Mutational analysis of an antibody Fv against a bacterial GIY-YIG nuclease family protein

The site on this bacterial GIY-YIG nuclease family protein mixes nonpolar side chains with acidic and basic ones, across both helices and strands. A binder must cover this uneven surface while compensating the polar groups that it shields from water. All structures and binding effects described here are computed, and none has been tested experimentally.

Target sequence: MSDWTVYIIRCSDDSYYTGITTDVERRFEQHLSGKGAKYFYGRSPVEVVYTEYCENRSLASRREAQIKGLDRAQKIRLFSLPS

Starting Fv: VH: QVQLQQSDAELVKPGASVKISCKASGYTFILYAIHWAKQKPEQGLEWIGYIAPYSGAAKYNEKFKGKATLTADKSSSTAYMQLNSLTSEDSAVYFCKRKDVDHWGQGTTLTVSS VL: DIQMTQSPASLSVSVGETVTITCRASENIYGLLAWYQQKQGKSPQLLVYAASYLEDGVPSRFSGSGSGTQYSLKINSLQSEDFGSYYCQHILNLLLTFGGGTRLEIK

Backbone model:
């Protein structure tokens, strides 16, 4: 089984970016160096605010889509709950 | 366990500069911003700004622009705050912290002698 | 910037009394609010996170409540060790802001 993580990054413009990866540190570095998502063109990742383990890529992708469908208040509520 | 270990108390003369350090351990340093706060003895806490450790990007409370400079060294997992042109108004305890609420440094007391 | 208005600024009370401290945010912070207790010469210590969740080891006489822009910390049956300063803080965005603080003193 591959370990997949759904993550949320707070950006320099206070926006939130949702993605999936097998290695959050590596992906964060890719976004910083311009080798990641185009979303970080003109804004930078500042910190990780949420992670969620998923058993495989398919489950992670479905969860990512669910989270991307949330509005700002719903996303904030998601990562403000106790783990 | 997450720890933020700050440098020792400083006694300095007016007009000097000081650099306070905040060494992080127990977590992945690049994934979390380091925030700084000031507390004078009879005053509350004031937010100074943050440093994003990997990119080196910093953001400041307007009150502290020109007074504070925030940097980070990702190879040593250490954040720094430099305070310039010190006056007695800069005498305070300074804290570093992560945004989550239970990870504070122990504080660094700065005394600017008159 | 999000402004945090904390009241009262100071309070003199007796052991056994019930105390309520309030914090108002200038805009919705979605419950991303913490309460701290600070003793002289120490770092702030977390009491409540996410508006209403008690940190491990915090006595049950402490409780937090609120939503939107209005939040409260309540201390039932005050004990002698509860004296000190109390601060609220939001963690909604990267521009963290603290309330002005409440000094709680023995009457």
């Amino acid at each position: 089984m591959s370990d997949w993580t759904v993550y949320i990054i707070r950006c320099s413009d206070d926006s939130y970016y949702t993605g999936i990866t097998t290695d959050v540190e590596r992906r964060f570095e890719q976004h910083l160096s311009g080798k990641g998502a185009k979303y970080f063109y003109g804004r930078s990742p500042v910190e990780v605010v949420y992670t969620e383990y998923c058993e495989n890529r398919s489950l992670a992708s479905r969860r990512e889509a669910q989270i991307k469908g949330l509005d700002r208040a719903q996303k904030i509520r998601l990562f403000s709950l106790p783990s | 366990q997450v720890q933020l270990q700050q440098s020792d108390a400083e006694l300095v003369k007016p007009g000097a500069s000081v650099k306070i350090s905040c060494k992080a351990s127990g977590y992945t340093f690049i994934l979390y911003a380091i925030h700084w706060a000031k507390q004078k003895p009879e005053q509350g806490l004031e937010w100074i700004g943050y440093i994003a450790p990997y990119s080196g990007a910093a953001k400041y409370n307007e009150k502290f622009k020109g007074k504070a400079t925030l940097t980070a060294d990702k190879s040593s997992s250490t954040a720094y705050m430099q305070l310039n042109s010190l006056t007695s108004e800069d005498s305070a305890v300074y804290f570093c912290k992560r945004k989550d609420v239970d990870h504070w440094g122990q504080g660094t007391t700065l005394t600017v002698s008159s | 910037d999000i402004q945090m208005t904390q009241s009262p600024a100071s309070l003199s009370v007796s052991v056994g009394e019930t105390v309520t401290i309030t914090c108002r945010a200038s805009e919705n912070i979605y419950g991303l609010l913490a309460w701290y207790q600070q003793k002289q010469g120490k770092s702030p210590q977390l009491l409540v996170y996410a508006a209403s969740y008690l940190e491990d080891g915090v006595p049950s006489r402490f409780s937090g409540s609120g939503s939107g822009t209005q939040y409260s910390l309540k201390i039932n049956s005050l004990q002698s060790e509860d004296f000190g300063s109390y601060y609220c803080q939001h963690i909604l965005n990267l521009l963290l802001t603290f309330g002005g603080g409440t000094r709680l003193e023995i009457k």

Numbering is sequential along each chain and follows no antibody scheme. In the starting design, which serves as the first lead, CDR-H1 and CDR-H2 cover target helix residues E25, F28, E29 and L32 and the strand from V46 to V48. The light chain meets the target stretch from A73 to P82 and also reaches R10, D14 and Y16. Each variant is made from the current lead and compared with it.

As a variant of the starting design, heavy-chain K99N is a weaker predicted binder of the target. K99 in CDR-H3 lies against target R10 and E47, whereas the variant cannot be placed reliably. The length of lysine, or its positive charge near E47, may be what asparagine fails to replace.

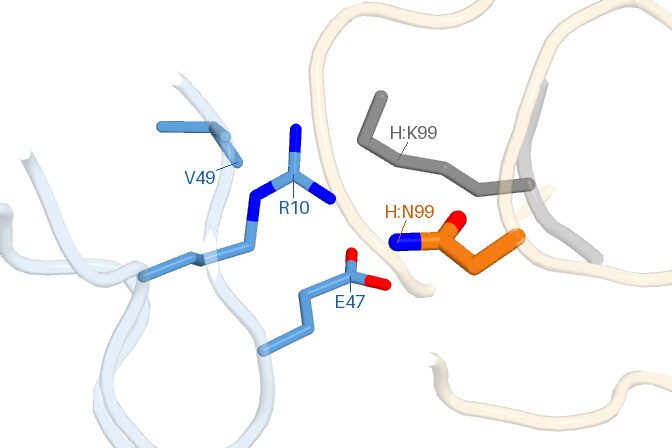
Heavy-chain K99N is overlaid on the earlier pose near target R10, E47 and V49, with the old side chain gray, the new one orange and target residues blue. Only one of the repeated predictions is pictured each time, with dashes for its possible hydrogen bonds; the description keeps to bonds found in a majority of the models.

With heavy-chain L31S, the Fv is predicted to bind less tightly. L31 in CDR-H1 rests on target F28 and V48 and forms a main-chain hydrogen bond with V48. No dependable binding geometry emerges with serine, which is probably too small and polar to cover this patch.

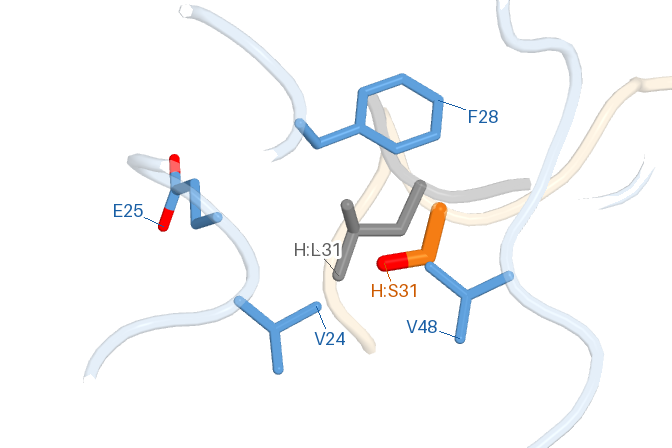
Heavy-chain L31S is overlaid on the earlier pose beside target V24, E25, F28 and V48.

The modeled complex bearing heavy-chain Y32H is much tighter than that of the current lead. Y32 in CDR-H1 only grazes target E47 and V48, while histidine hydrogen-bonds to the V48 backbone. The smaller ring seems to put a polar nitrogen where the strand can use it. In the light chain, Y30 and L92 gain backbone hydrogen bonds to target R77 and R72, respectively, and L94 loses contact with target V46, so a wider adjustment may contribute. Y32H is carried forward.

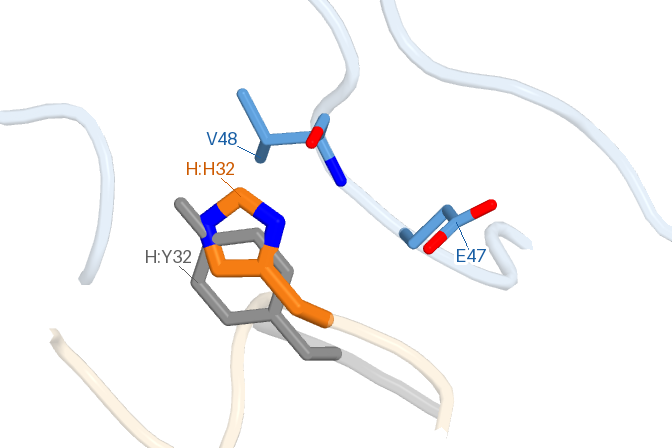
Heavy-chain Y32H is shown with target E47 and V48.

As a variant of the current lead, light-chain L32D is expected to be a weaker binder. This CDR-L1 leucine contacts target I76 and R77, but aspartate retains only I76, and the recently gained backbone bonds to R77 and R72 disappear. The position apparently suits a nonpolar side chain despite the nearby arginine.

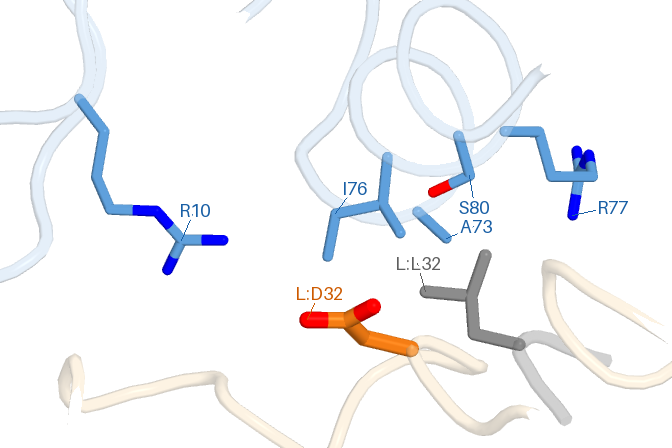
Light-chain L32D is shown with target R10, A73, I76, R77 and S80.

With heavy-chain Y50P, the Fv is predicted to bind far less tightly. Y50 in CDR-H2 leans on target V46, and the proline variant has no well-defined placement. Proline removes the aromatic surface and may also distort the backbone leading into the loop.

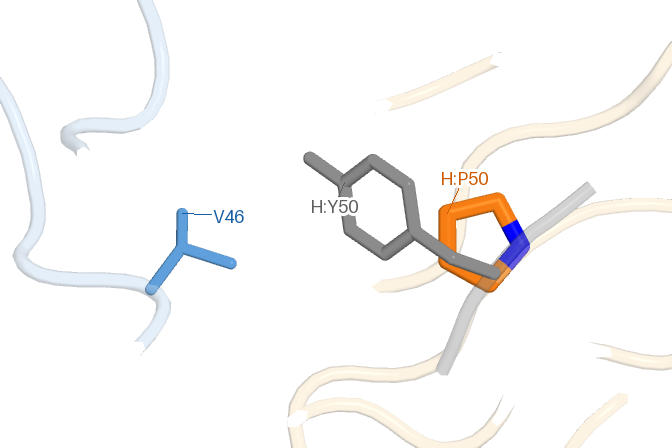
Heavy-chain Y50P is shown beside target V46.

The complex bearing heavy-chain L31D is computed to be much looser than that of the current lead. Leucine now contacts target E25 as well as F28 and V48, while aspartate leaves the binding mode uncertain. Burying a carboxylate against nonpolar residues and next to E25 plausibly explains the large penalty.

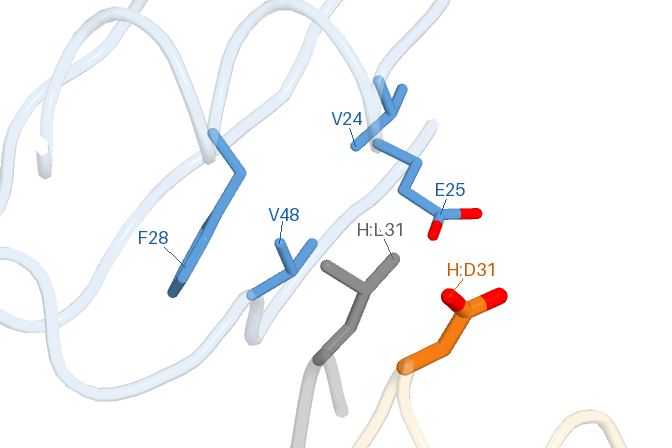
Heavy-chain L31D is overlaid on the earlier pose near target V24, E25, F28 and V48.

The heavy-chain variant L31V+A33S is a much weaker predicted binder. In the current lead, these CDR-H1 positions hold the target strand through backbone hydrogen bonds to V48 and E47, but the variant cannot be positioned with confidence. Valine may lack reach, or serine may disturb the fit along the strand. The two effects cannot be separated.

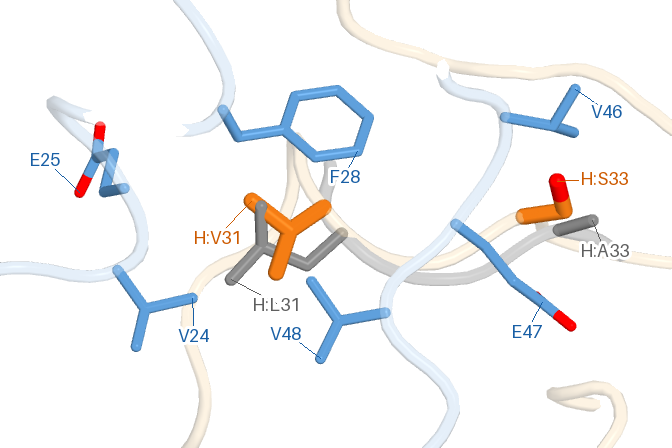
Heavy-chain L31V+A33S is shown with target V24, E25, F28, V46, E47 and V48.

With heavy-chain A33N + light-chain Y49D, the Fv is expected to bind far less tightly. Heavy-chain A33 makes the backbone bond to target E47, and light-chain Y49, a framework residue, covers target L81 and P82. No reliable complex emerges for the variant. Crowding at the strand and a charge on the nonpolar loop are both possible causes, and neither is isolated.

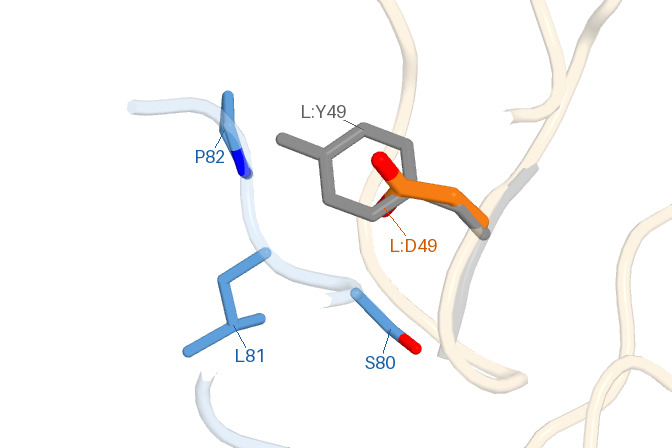
Light-chain Y49D is overlaid on the earlier pose beside target S80, L81 and P82.

The modeled complex bearing heavy-chain Y54R is looser than that of the current lead. Y54 in CDR-H2 lies across target F28, E29 and L32 and hydrogen-bonds to E29. Arginine touches the same residues and forms a salt bridge with E29, so the contacts alone do not explain the loss. An aromatic ring may simply fit this helix face better than a flexible, charged chain.

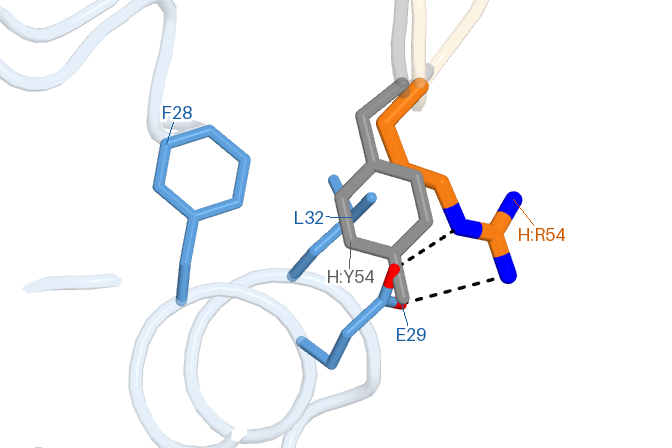
Heavy-chain Y54R is shown with target F28, E29 and L32.

As a variant of the current lead, light-chain L32Q is a far weaker predicted binder. Leucine sits against target I76 and R77, whereas glutamine yields no trustworthy placement. Since a neutral amide is disfavored along with aspartate, loss of nonpolar packing is a likelier shared cause than charge.

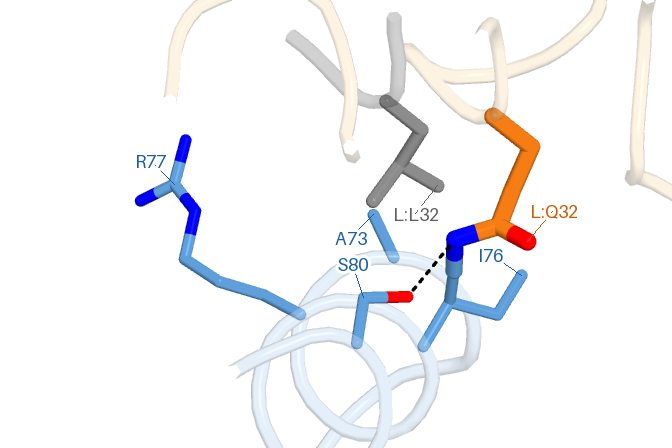
Light-chain L32Q is shown with target A73, I76, R77 and S80.

With heavy-chain L31Y, the Fv binds less tightly in the prediction. Tyrosine keeps the contacts with target E25 and V48, including the main-chain bond to V48. It also reaches V24 and hydrogen-bonds to the E25 backbone, but gives up F28. The fit of leucine against F28 appears to be worth more than these additions.

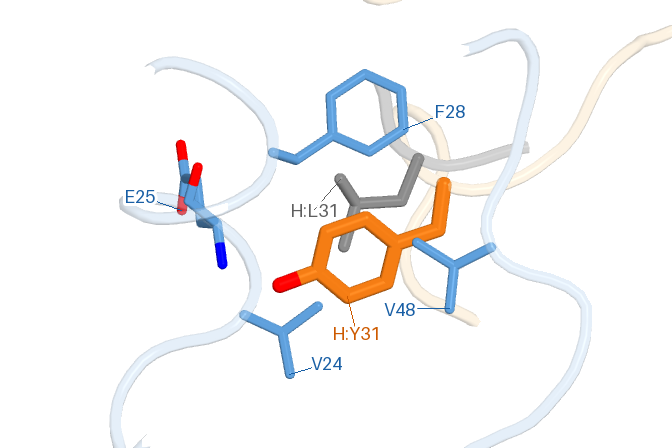
Heavy-chain L31Y is shown with target V24, E25, F28 and V48.

The complex bearing light-chain A50E is predicted to be about as tight as that of the current lead. A50 in CDR-L2 scarcely reaches target R77 and L81, while glutamate forms a salt bridge with R77 and a hydrogen bond to S80. Heavy-chain D102 and light-chain I91 gain contact with target P82 and S80, respectively, and light-chain Y53 leaves target L81. The cost of desolvating glutamate may cancel the gains, and the mutation is not retained.

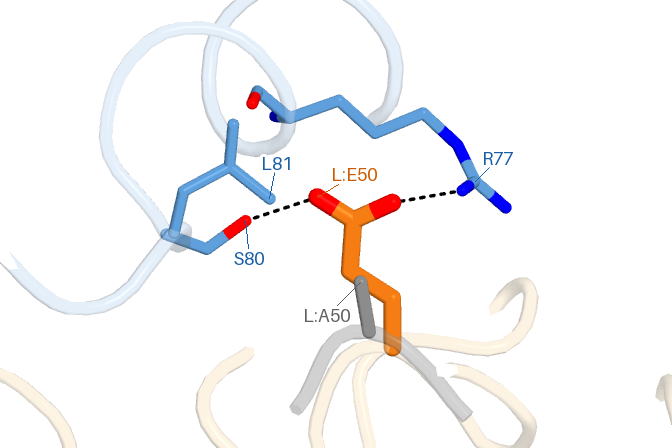
Light-chain A50E is shown with target R77, S80 and L81.

As a variant of the current lead, light-chain L92W is a stronger predicted binder. L92 in CDR-L3 contributes only a backbone hydrogen bond to target R72. Tryptophan preserves it and spreads over R72, A73 and I76, probably burying helix surface that leucine leaves open. L92W joins heavy-chain Y32H in the current lead.

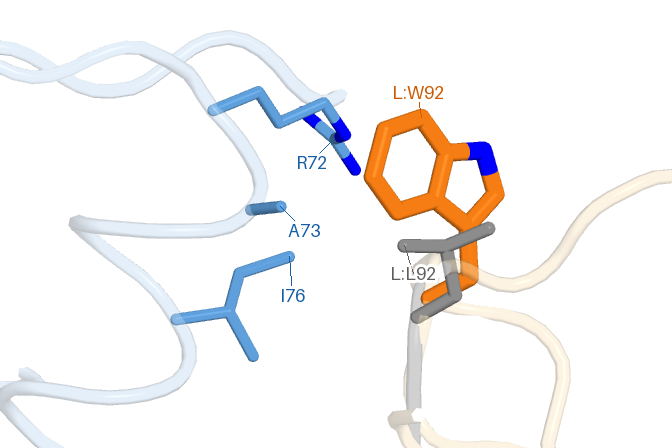
Light-chain L92W is shown with target R72, A73 and I76.

With light-chain L32I, the Fv is expected to bind about as tightly as before. Leucine now touches target A73 and I76. Isoleucine keeps only I76, and light-chain I91 loses its own contact with that residue. Set against the polar replacements, this tolerance suggests that aliphatic character matters more here than exact branching. Leucine is kept.

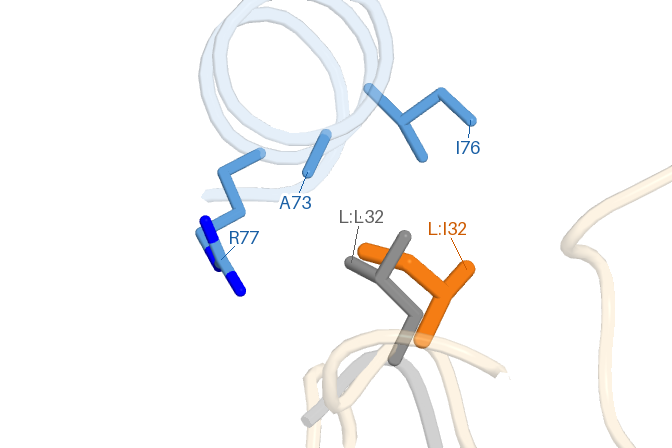
Light-chain L32I is shown with target A73, I76 and R77.

The modeled complex bearing heavy-chain D100Y + light-chain L94I is tighter than that of the current lead. D100 in CDR-H3 has no persistent target contact, whereas tyrosine settles against target R10, E47, V49 and F79 and hydrogen-bonds to Y16. In CDR-L3, I94 keeps leucine's contacts with target R10 and D14 but loses the backbone bond to D14. Light-chain E55 also gains target P82, while light-chain Y53 loses target L81. The contacts suggest that tyrosine fills unused space, but neither mutation is tested alone, so the gain belongs to the pair. Both are retained.

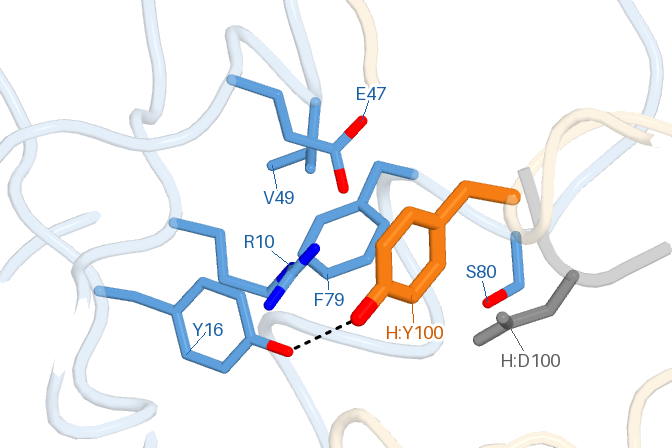
Heavy-chain D100Y is shown with target R10, Y16, E47, V49, F79 and S80, with the previous binder overlaid on the new pose.

The best design overall combines heavy-chain Y32H+D100Y with light-chain L92W+L94I. Its interface is modeled with confidence, and it is predicted to bind much more tightly than the starting Fv.

Final Fv: VH: QVQLQQSDAELVKPGASVKISCKASGYTFILHAIHWAKQKPEQGLEWIGYIAPYSGAAKYNEKFKGKATLTADKSSSTAYMQLNSLTSEDSAVYFCKRKYVDHWGQGTTLTVSS VL: DIQMTQSPASLSVSVGETVTITCRASENIYGLLAWYQQKQGKSPQLLVYAASYLEDGVPSRFSGSGSGTQYSLKINSLQSEDFGSYYCQHIWNILLTFGGGTRLEIK

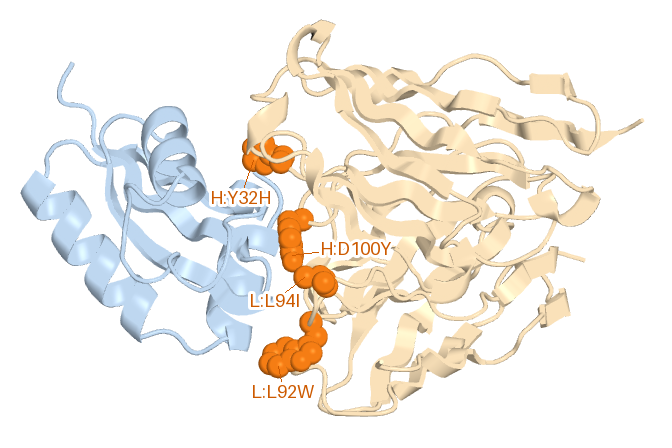
The final complex is shown with the target pale blue, the binder pale orange and the side chains that differ from the start as orange spheres.

The predictions favor a binder that hydrogen-bonds to the target strand at E47 and V48 and covers the neighboring helices with well-fitted nonpolar side chains. On the heavy chain, this means leucine at 31 against target F28, histidine at 32 for the V48 backbone, and tyrosines at 50 and 54. K99 is preferred to asparagine. On the light chain, it means leucine or isoleucine at 32 and tryptophan at 92, both around target I76. Heavy-chain Y100 and light-chain I94 are favored together, and the case for keeping heavy-chain A33 and light-chain Y49 likewise rests on paired mutations.

The predictions disfavor small polar, acidic or bulky aromatic residues at heavy-chain 31, proline at heavy-chain 50, and polar residues at light-chain 32. New salt bridges to target E29 or R77 bring no predicted gain, so shape and backbone hydrogen bonding appear to be better guides at this site than added charge.